# Changing a nanobody against a thioesterase domain-containing protein

The target is a thioesterase domain-containing protein from Syntrophomonadaceae.

Target sequence: MDVKLYYEKSFGELPNCFQTMNAEFLKYVPDESISVVLPVLEEHLNPGGAMQGGFITAAFDNVFGPLAQLTLQSFGVATIMLSTNYHRPIFSGDNIKITAEVKMKGRTMIHMIAEAYNNEGKLIATANTTYVKTN

Starting nanobody, numbered sequentially along the chain: QVQLQESGGGLVQPGGSLRLSCAASGRLSDITLASWFRQAPGKEREFVATAIIRSGRTFYADSVQGRFTVSRDNAKNTVYLQMNSLKPEDTAVYYCAIADGDGLGRYYDYWGQGTQVTVSS

Here is the predicted structure of the unmutated complex.
């Protein structure tokens, strides 16, 4: 399935935050998972040259959002909680592949987990989240 | 089962060019990205380049930027690495790796056997 096209047919343009991070959909499996890739942007680096943890968490939110919207069939969703563990630094010149999975779906809430990997295929971070439908 | 076979390696002089191919066989329904890696003797395997299949967007290691180009022929189910302006430090075994974009626990689902590239005068 062409996930970008499907998202655009369902909800219109890609989110501004998704585009700002230069993110790109890779794959969507209905009710199960979504994968996204994004580069490490120079403006997101901490003074030590690694991607700041807050931007890694924002990248997770940019993946969880579309998965929640597509799974709940609702544009209106909101993040209730998002927890991230950082396992490995990532630097400019690398990119991040994030895969998120649905763990529990109710009528108005969804629980998801995700893993982020660098170009070498090494785990850099993990996350879990709860989203709610707002409409 | 998907099997990946690299080809196009060989001996070349500095400044020369080679084109590596990575052909996939078996049932290959959902490639989302393809990457090239290399490993020189006594060194860690390192990232070279990635192509995102649907968009054609590419990423390169700094050491090969501007000299290497990754591409795909969708009809042949083949990914290429065009290597120009080759240097002795490009000498390595080159591997391709493919991701289908599904699931947790891994980034790359399939790896090739490797093809040797040797750059020497």
């Amino acid at each position: 399935m062409d996930v970008k096209l499907y998202y655009e047919k369902s909800f219109g343009e890609l989110p501004n935050c998704f585009q700002t991070m230069n993110a790109e959909f890779l794959k969507y499996v209905p009710d199960e998972s979504i994968s996204v890739v994004l580069p490490v942007l120079e403006e997101h680096l901490n003074p030590g040259g690694a991607m700041q943890g807050g931007f890694i968490t924002a990248a997770f939110d940019n993946v969880f959002g579309p998965l929640a919207q597509l799974t709940l069939q609702s544009f209106g969703v909101a993040t209730i909680m998002l927890s991230t563990n950082y396992h490995r630094p990532i630097f400019s010149g690398d990119n991040i592949k994030i895969t998120a999975e649905v763990k529990m779906k109710g009528r108005t809430m969804i629980h998801m987990i995700a893993e982020a990997y660098n170009n070498e295929g090494k785990l850099i971070a993990t996350a879990n989240t709860t989203y709610v439908k707002t409409n | 089962q998907v099997q990946l076979q690299e080809s196009g390696g060989g001996l070349v002089q500095p400044g020369g060019s080679l084109r590596l191919s990575c052909a996939a066989s078996g049932r290959l329904s959902d490639i989302t990205l393809a990457s090239w890696f290399r490993q020189a003797p006594g060194k860690e395997r390192e990232f070279v380049a990635t192509a995102i299949i649907r968009s054609g967007r590419t990423f390169y290691a700094d050491s090969v930027q501007g000299r290497f180009t990754v591409s795909r022929d969708n009809a042949k189910n083949t990914v290429y690495l065009q290597m120009n302006s080759l240097k002795p430090e490009d000498t390595a075994v080159y591997y391709c790796a493919i991701a289908d974009g599904d699931g947790l626990g891994r980034y790359y689902d399939y790896w090739g056997q490797g093809t040797q590239v040797t750059v020497s005068s």

Every structure and outcome here is computed, not measured in an assay.

## Candidate 1: R106P

With R106P in the binder's CDR3, the complex is predicted to be more stable. Arginine only grazes target K97 and Y117, and proline makes no lasting contact. Binder I52 gains packing against target L26, while binder Y107 loses its hydrogen bond to target N95. Proline may help by stiffening the loop, and it carries forward.

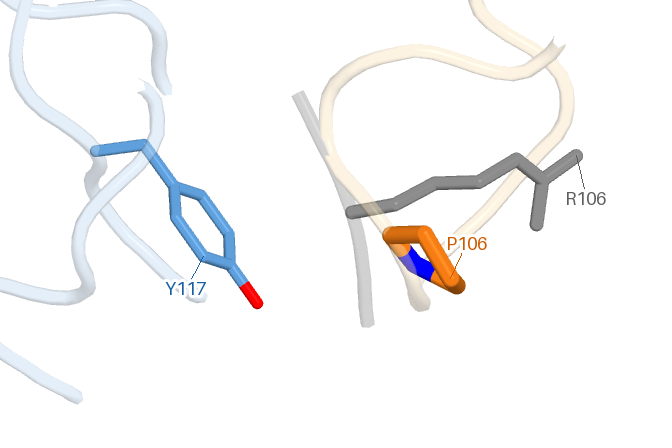
R106P near target Y117, with the old side chain gray, the new one orange and target residues blue. Here and below, any dashes link polar atoms that lie close in one sampled model; the discussion ignores those that don't recur across predictions.

## Candidate 2: R57Y and G105L

Predicted binding of the R57Y/G105L variant is severely impaired, and it cannot be placed reliably. In CDR2, R57 had offered a salt bridge to target E24 and a hydrogen bond to the target's N22 backbone. CDR3's G105 had brushed target E115 and Y117. Either change could be responsible.

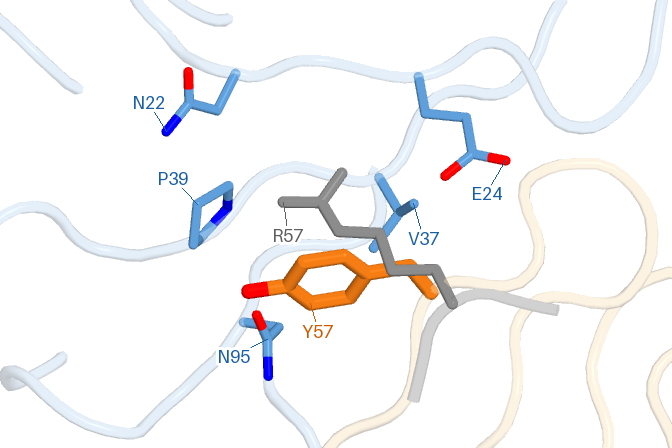
R57Y laid onto the earlier pose, near target N22, E24 and V37.

## Candidate 3: F59L

Given F59L in CDR2, the variant is expected to bind far more weakly than the running best. Phenylalanine rests against target N95, whereas leucine yields no convincing arrangement. The flat ring may provide a fit that a branched chain cannot.

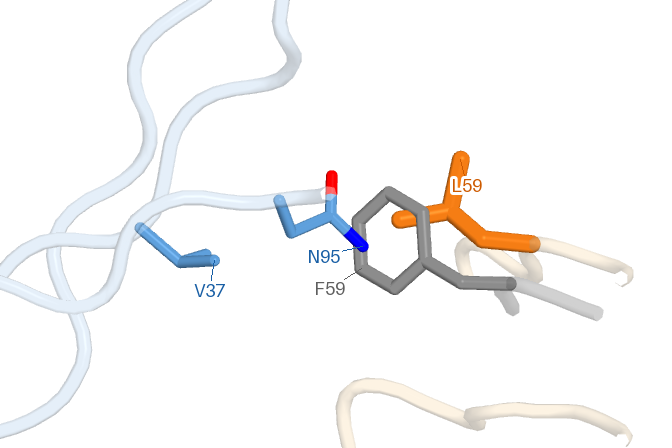
F59L beside target V37 and N95.

## Candidate 4: L104T

For L104T in CDR3, the computed effect on binding is strongly unfavorable. Leucine lies across target strand residues T99, E101, I113 and E115, with a backbone hydrogen bond to E101. Threonine leaves the binder's placement uncertain, probably because it is too short and polar for this patch.

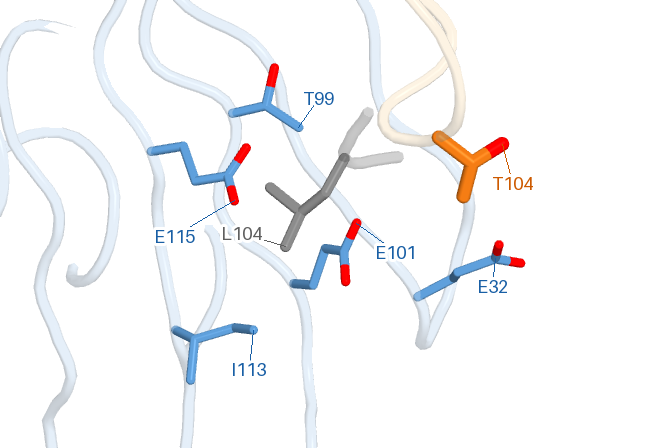
L104T among target T99, E101, I113 and E115.

## Candidate 5: F59Y and L104F

If the binder acquires F59Y and L104F, the modelled complex is much less stable. No dependable structure emerges. Tyrosine adds a hydroxyl to the ring beside target N95, and phenylalanine adds bulk near target I113, but their effects cannot be separated.

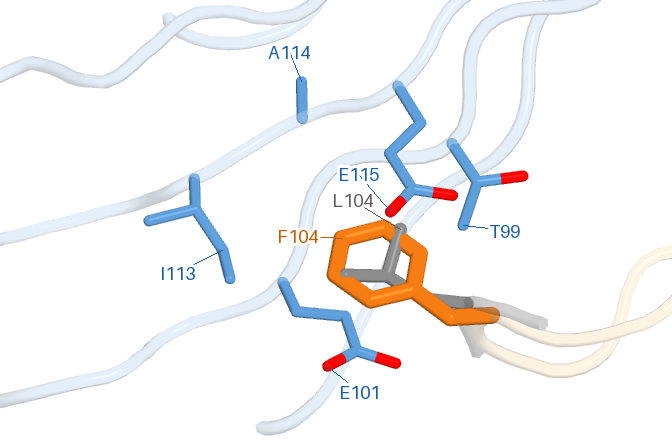
L104F near target I113, A114 and E115.

## Candidate 6: Y107W

In predicted binding, the Y107W variant is greatly weakened. This CDR3 tyrosine nestles against target K97, Y117 and G121. Tryptophan gives no well-defined complex, suggesting that its broad, rigid rings fit poorly.

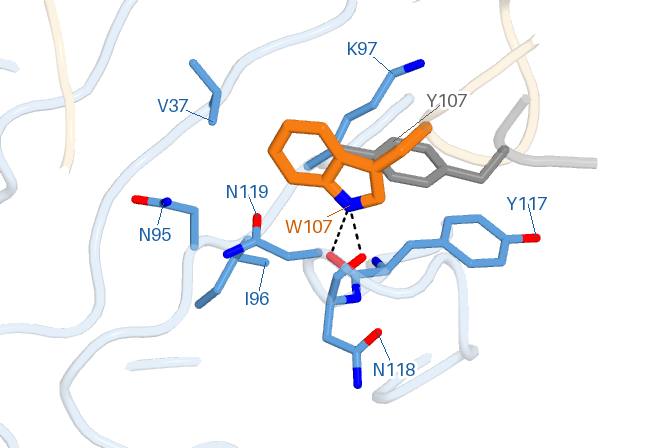
Y107W near target N95, K97 and Y117.

## Candidate 7: G105Q

With G105Q, expected binding falls far short of the running best. Glycine only skims target E115 and Y117, yet glutamine leaves the binder without a reliable position. The loop may need a backbone shape that glycine adopts most easily.

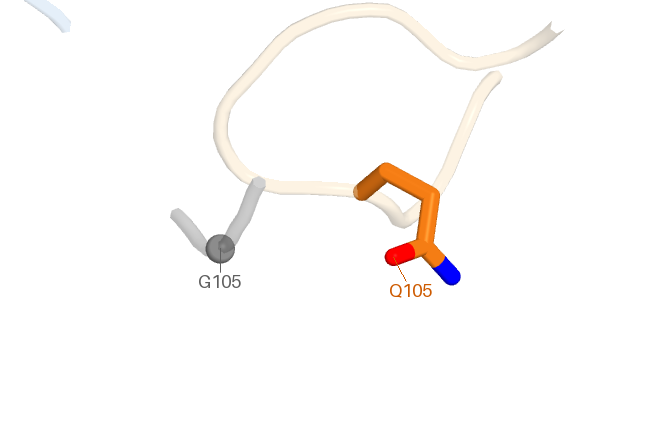
G105Q laid onto the earlier pose, with no target residue close enough to draw.

## Candidate 8: A99D

The prediction for A99D in CDR3 is strongly favorable. Alanine hardly reaches target K97, while aspartate forms a salt bridge with it. Giving this lysine an oppositely charged partner likely explains the gain. A99D joins R106P in the running best.

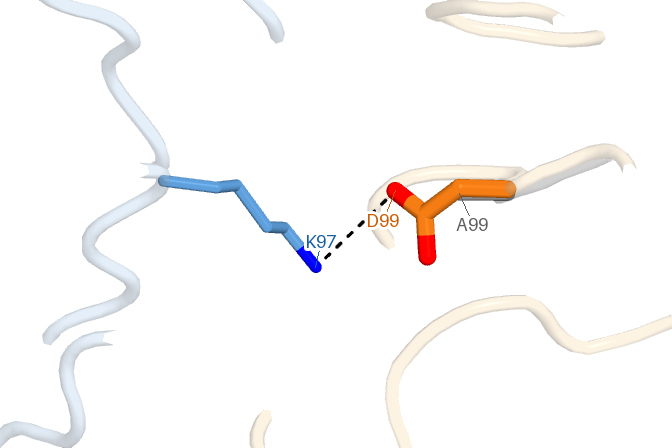
A99D beside target K97.

## Candidate 9: F59V

Once the binder takes on F59V, the complex is predicted to be less stable. Packing against target V37 and N95 gives way to glancing contacts with G93, N95 and N119. Binder I52 also loses its packing on target L26, and new CDR3 contacts apparently do not compensate. Valine seems too small to replace the ring.

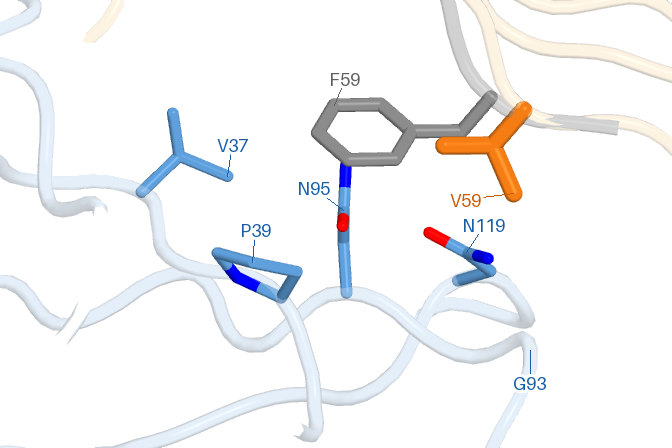
F59V near target V37, G93, N95 and N119.

## Candidate 10: G103I and Y107R

Modelled binding is impaired in the G103I/Y107R variant. In CDR3, G103 lightly touches target S33, T99 and E101, while isoleucine finds no steady partner. Arginine keeps tyrosine's packing, extends it to target N118, and hydrogen-bonds to target N95 and the N118 backbone. These contacts do not readily explain the decline.

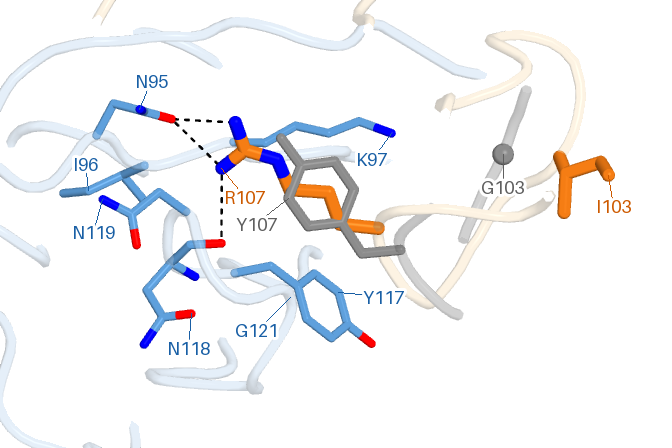
Y107R and G103I, with target N95, K97, Y117 and N118.

## Candidate 11: D100L and G103K

Given D100L and G103K in CDR3, the variant is expected to surpass the running best in binding. Both new side chains touch the target only lightly. Target K27 loses a backbone hydrogen bond from binder position 100 and a salt bridge from binder D102.

However, binder G101, D102 and G105 gain backbone hydrogen bonds to target S35, S33 and E115, respectively. The loop may settle better against the strands, though neither change can be credited alone. Both carry forward.

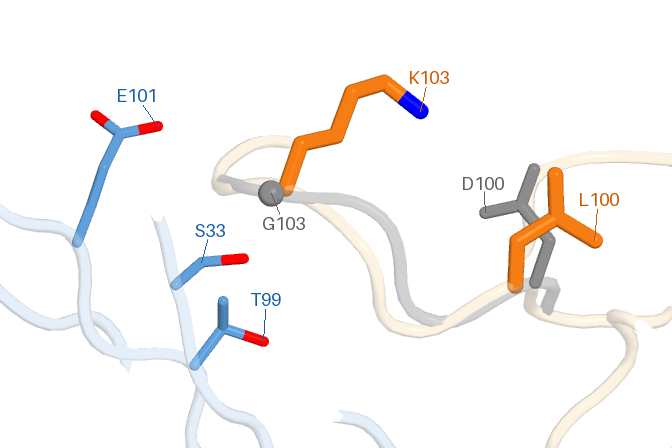
G103K and D100L, with target S33, T99 and E101.

## Candidate 12: Y107R

On its own, Y107R has a neutral computed effect on binding. Arginine retains packing against target K97, Y117 and N118, though not G121, and hydrogen-bonds to N95 and the N118 backbone. Binder G105 loses its backbone hydrogen bond to target Y117. This even trade points to G103I as the liability in candidate 10, although the backgrounds differ.

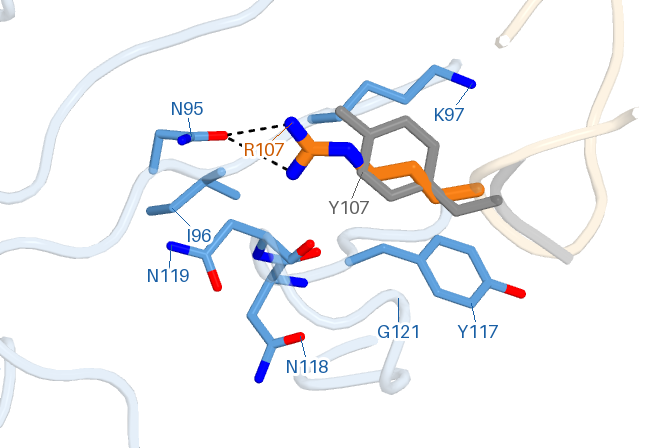
Y107R among target N95, K97, Y117 and N118.

## Candidate 13: L104K

Assuming the binder acquires L104K, the predicted complex is far less stable. Lysine still lies against target T99, E101 and E115 but gives up I113 and A114. Backbone hydrogen bonds to target S33 and E115 also disappear. Despite the nearby glutamates, nonpolar fit appears to matter more than positive charge.

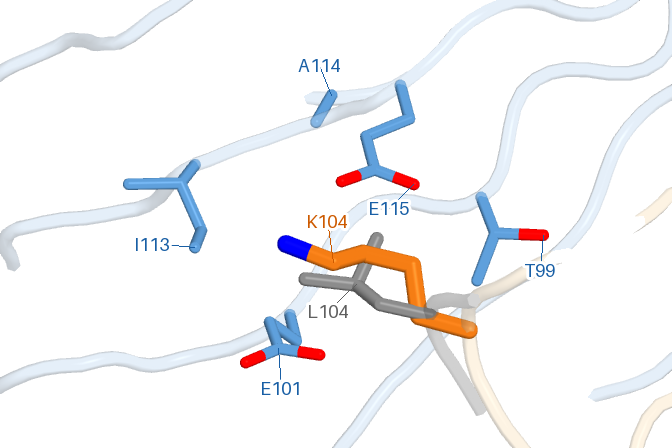
L104K near target E101, I113, A114 and E115.

## Candidate 14: I52V and R54S

Predicted binding is essentially unchanged with I52V and R54S in CDR2. Valine keeps packing against target L26 but not V37, and serine trades a salt bridge with target D2 for a faint contact with E24. New packing from binder L33 to target L26 and backbone hydrogen bonds to target K27 may compensate. Neither change is kept.

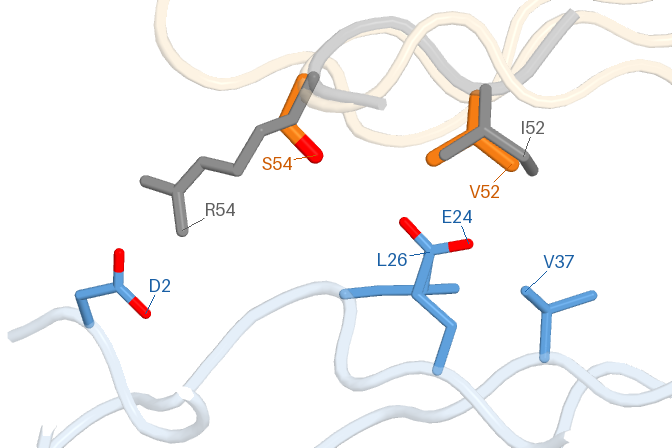
I52V and R54S, with target D2, E24, L26 and V37.

## Candidate 15: D30Q and L104R

Carrying D30Q and L104R, the variant is expected to trail the running best by a wide margin. CDR1 position 30 grazes target K27 either way. Arginine forms salt bridges with target E101 and E115 but loses packing against T99 and A114, and binder D102 loses its backbone hydrogen bond to target S33. L104R is the likelier cause, echoing L104K, though it is not isolated.

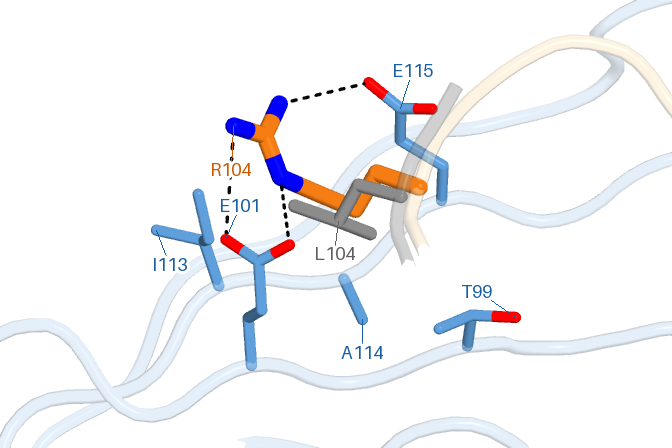
L104R near target E101, I113 and E115.

## Candidate 16: I52V

For I52V alone, the predicted effect is neutral. Isoleucine's packing against target L26 and V37 fades to light contact, perhaps offset as binder L33 settles against target L26 and binder D102 against target K27. The running best keeps isoleucine.

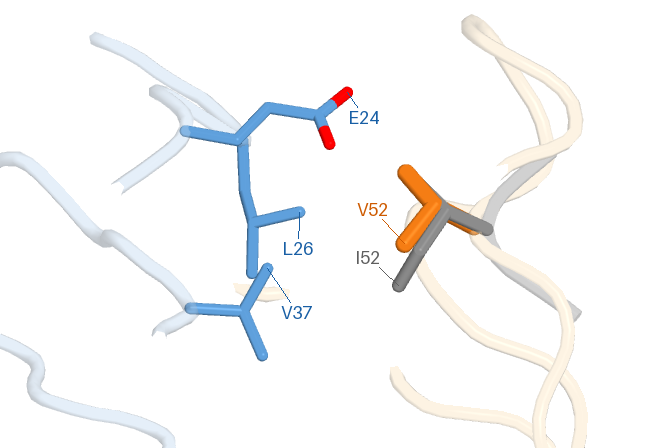
I52V beside target E24, L26 and V37.

## Candidate 17: L33Y and G105K

With L33Y and G105K, the complex is computed to be much less stable, and its geometry is uncertain. CDR1's L33 had brushed target L26, while binder G105 had made backbone hydrogen bonds to target E115 and Y117. Losing glycine could be enough, as G105Q suggests, but L33Y may contribute.

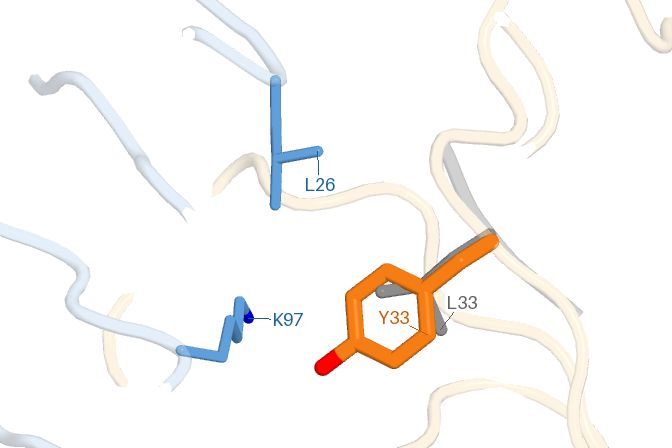
L33Y near target L26 and K97.

## Candidate 18: L33P

Expected binding of the L33P variant is sharply reduced, with no trustworthy placement. Leucine's slight contact with target L26 does not explain so large a loss. Proline may instead distort the CDR1 backbone.

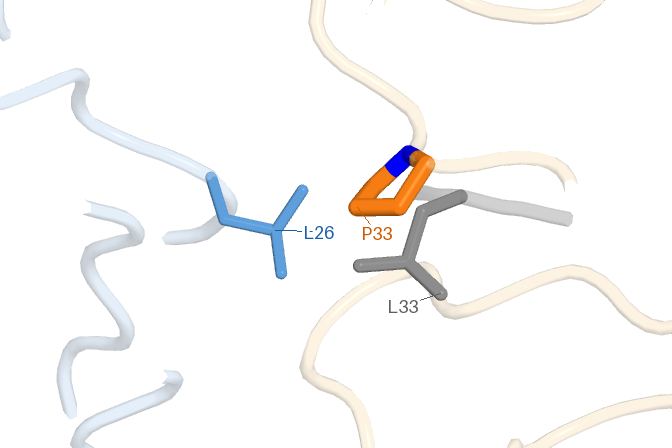
L33P beside target L26.

## The final design

Candidate 11 is the overall best. It carries R106P, A99D, D100L and G103K, and is predicted to bind far better than the starting nanobody.

Final sequence: QVQLQESGGGLVQPGGSLRLSCAASGRLSDITLASWFRQAPGKEREFVATAIIRSGRTFYADSVQGRFTVSRDNAKNTVYLQMNSLKPEDTAVYYCAIDLGDKLGPYYDYWGQGTQVTVSS

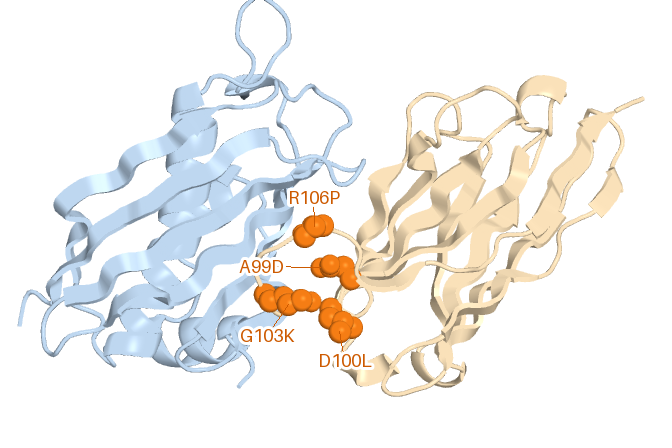
The final complex, with the target pale blue, the binder pale orange and side chains that differ from the start as orange spheres.

## What this target wants from a binder

The predictions favor a CDR3 with aspartate at 99 facing target K97, leucine at 104 covering the patch around target I113, glycine at 105 and proline at 106. L100 and K103 help as a pair, possibly by supporting backbone hydrogen bonds to the target's strands. Binder position 107 accepts tyrosine or arginine alongside target K97 and Y117.

In CDR2, they favor F59 against target V37 and N95, while I52V is tolerated alone or with R54S. Binder S55 and R57 make polar contacts with target E24, and framework F37 and F47 rest against target E120 and N119, but none is tested alone.

Binder changes to avoid are polar or charged residues at 104, smaller aliphatic residues at 59, tryptophan at 107, proline at 33 and large side chains in place of G105.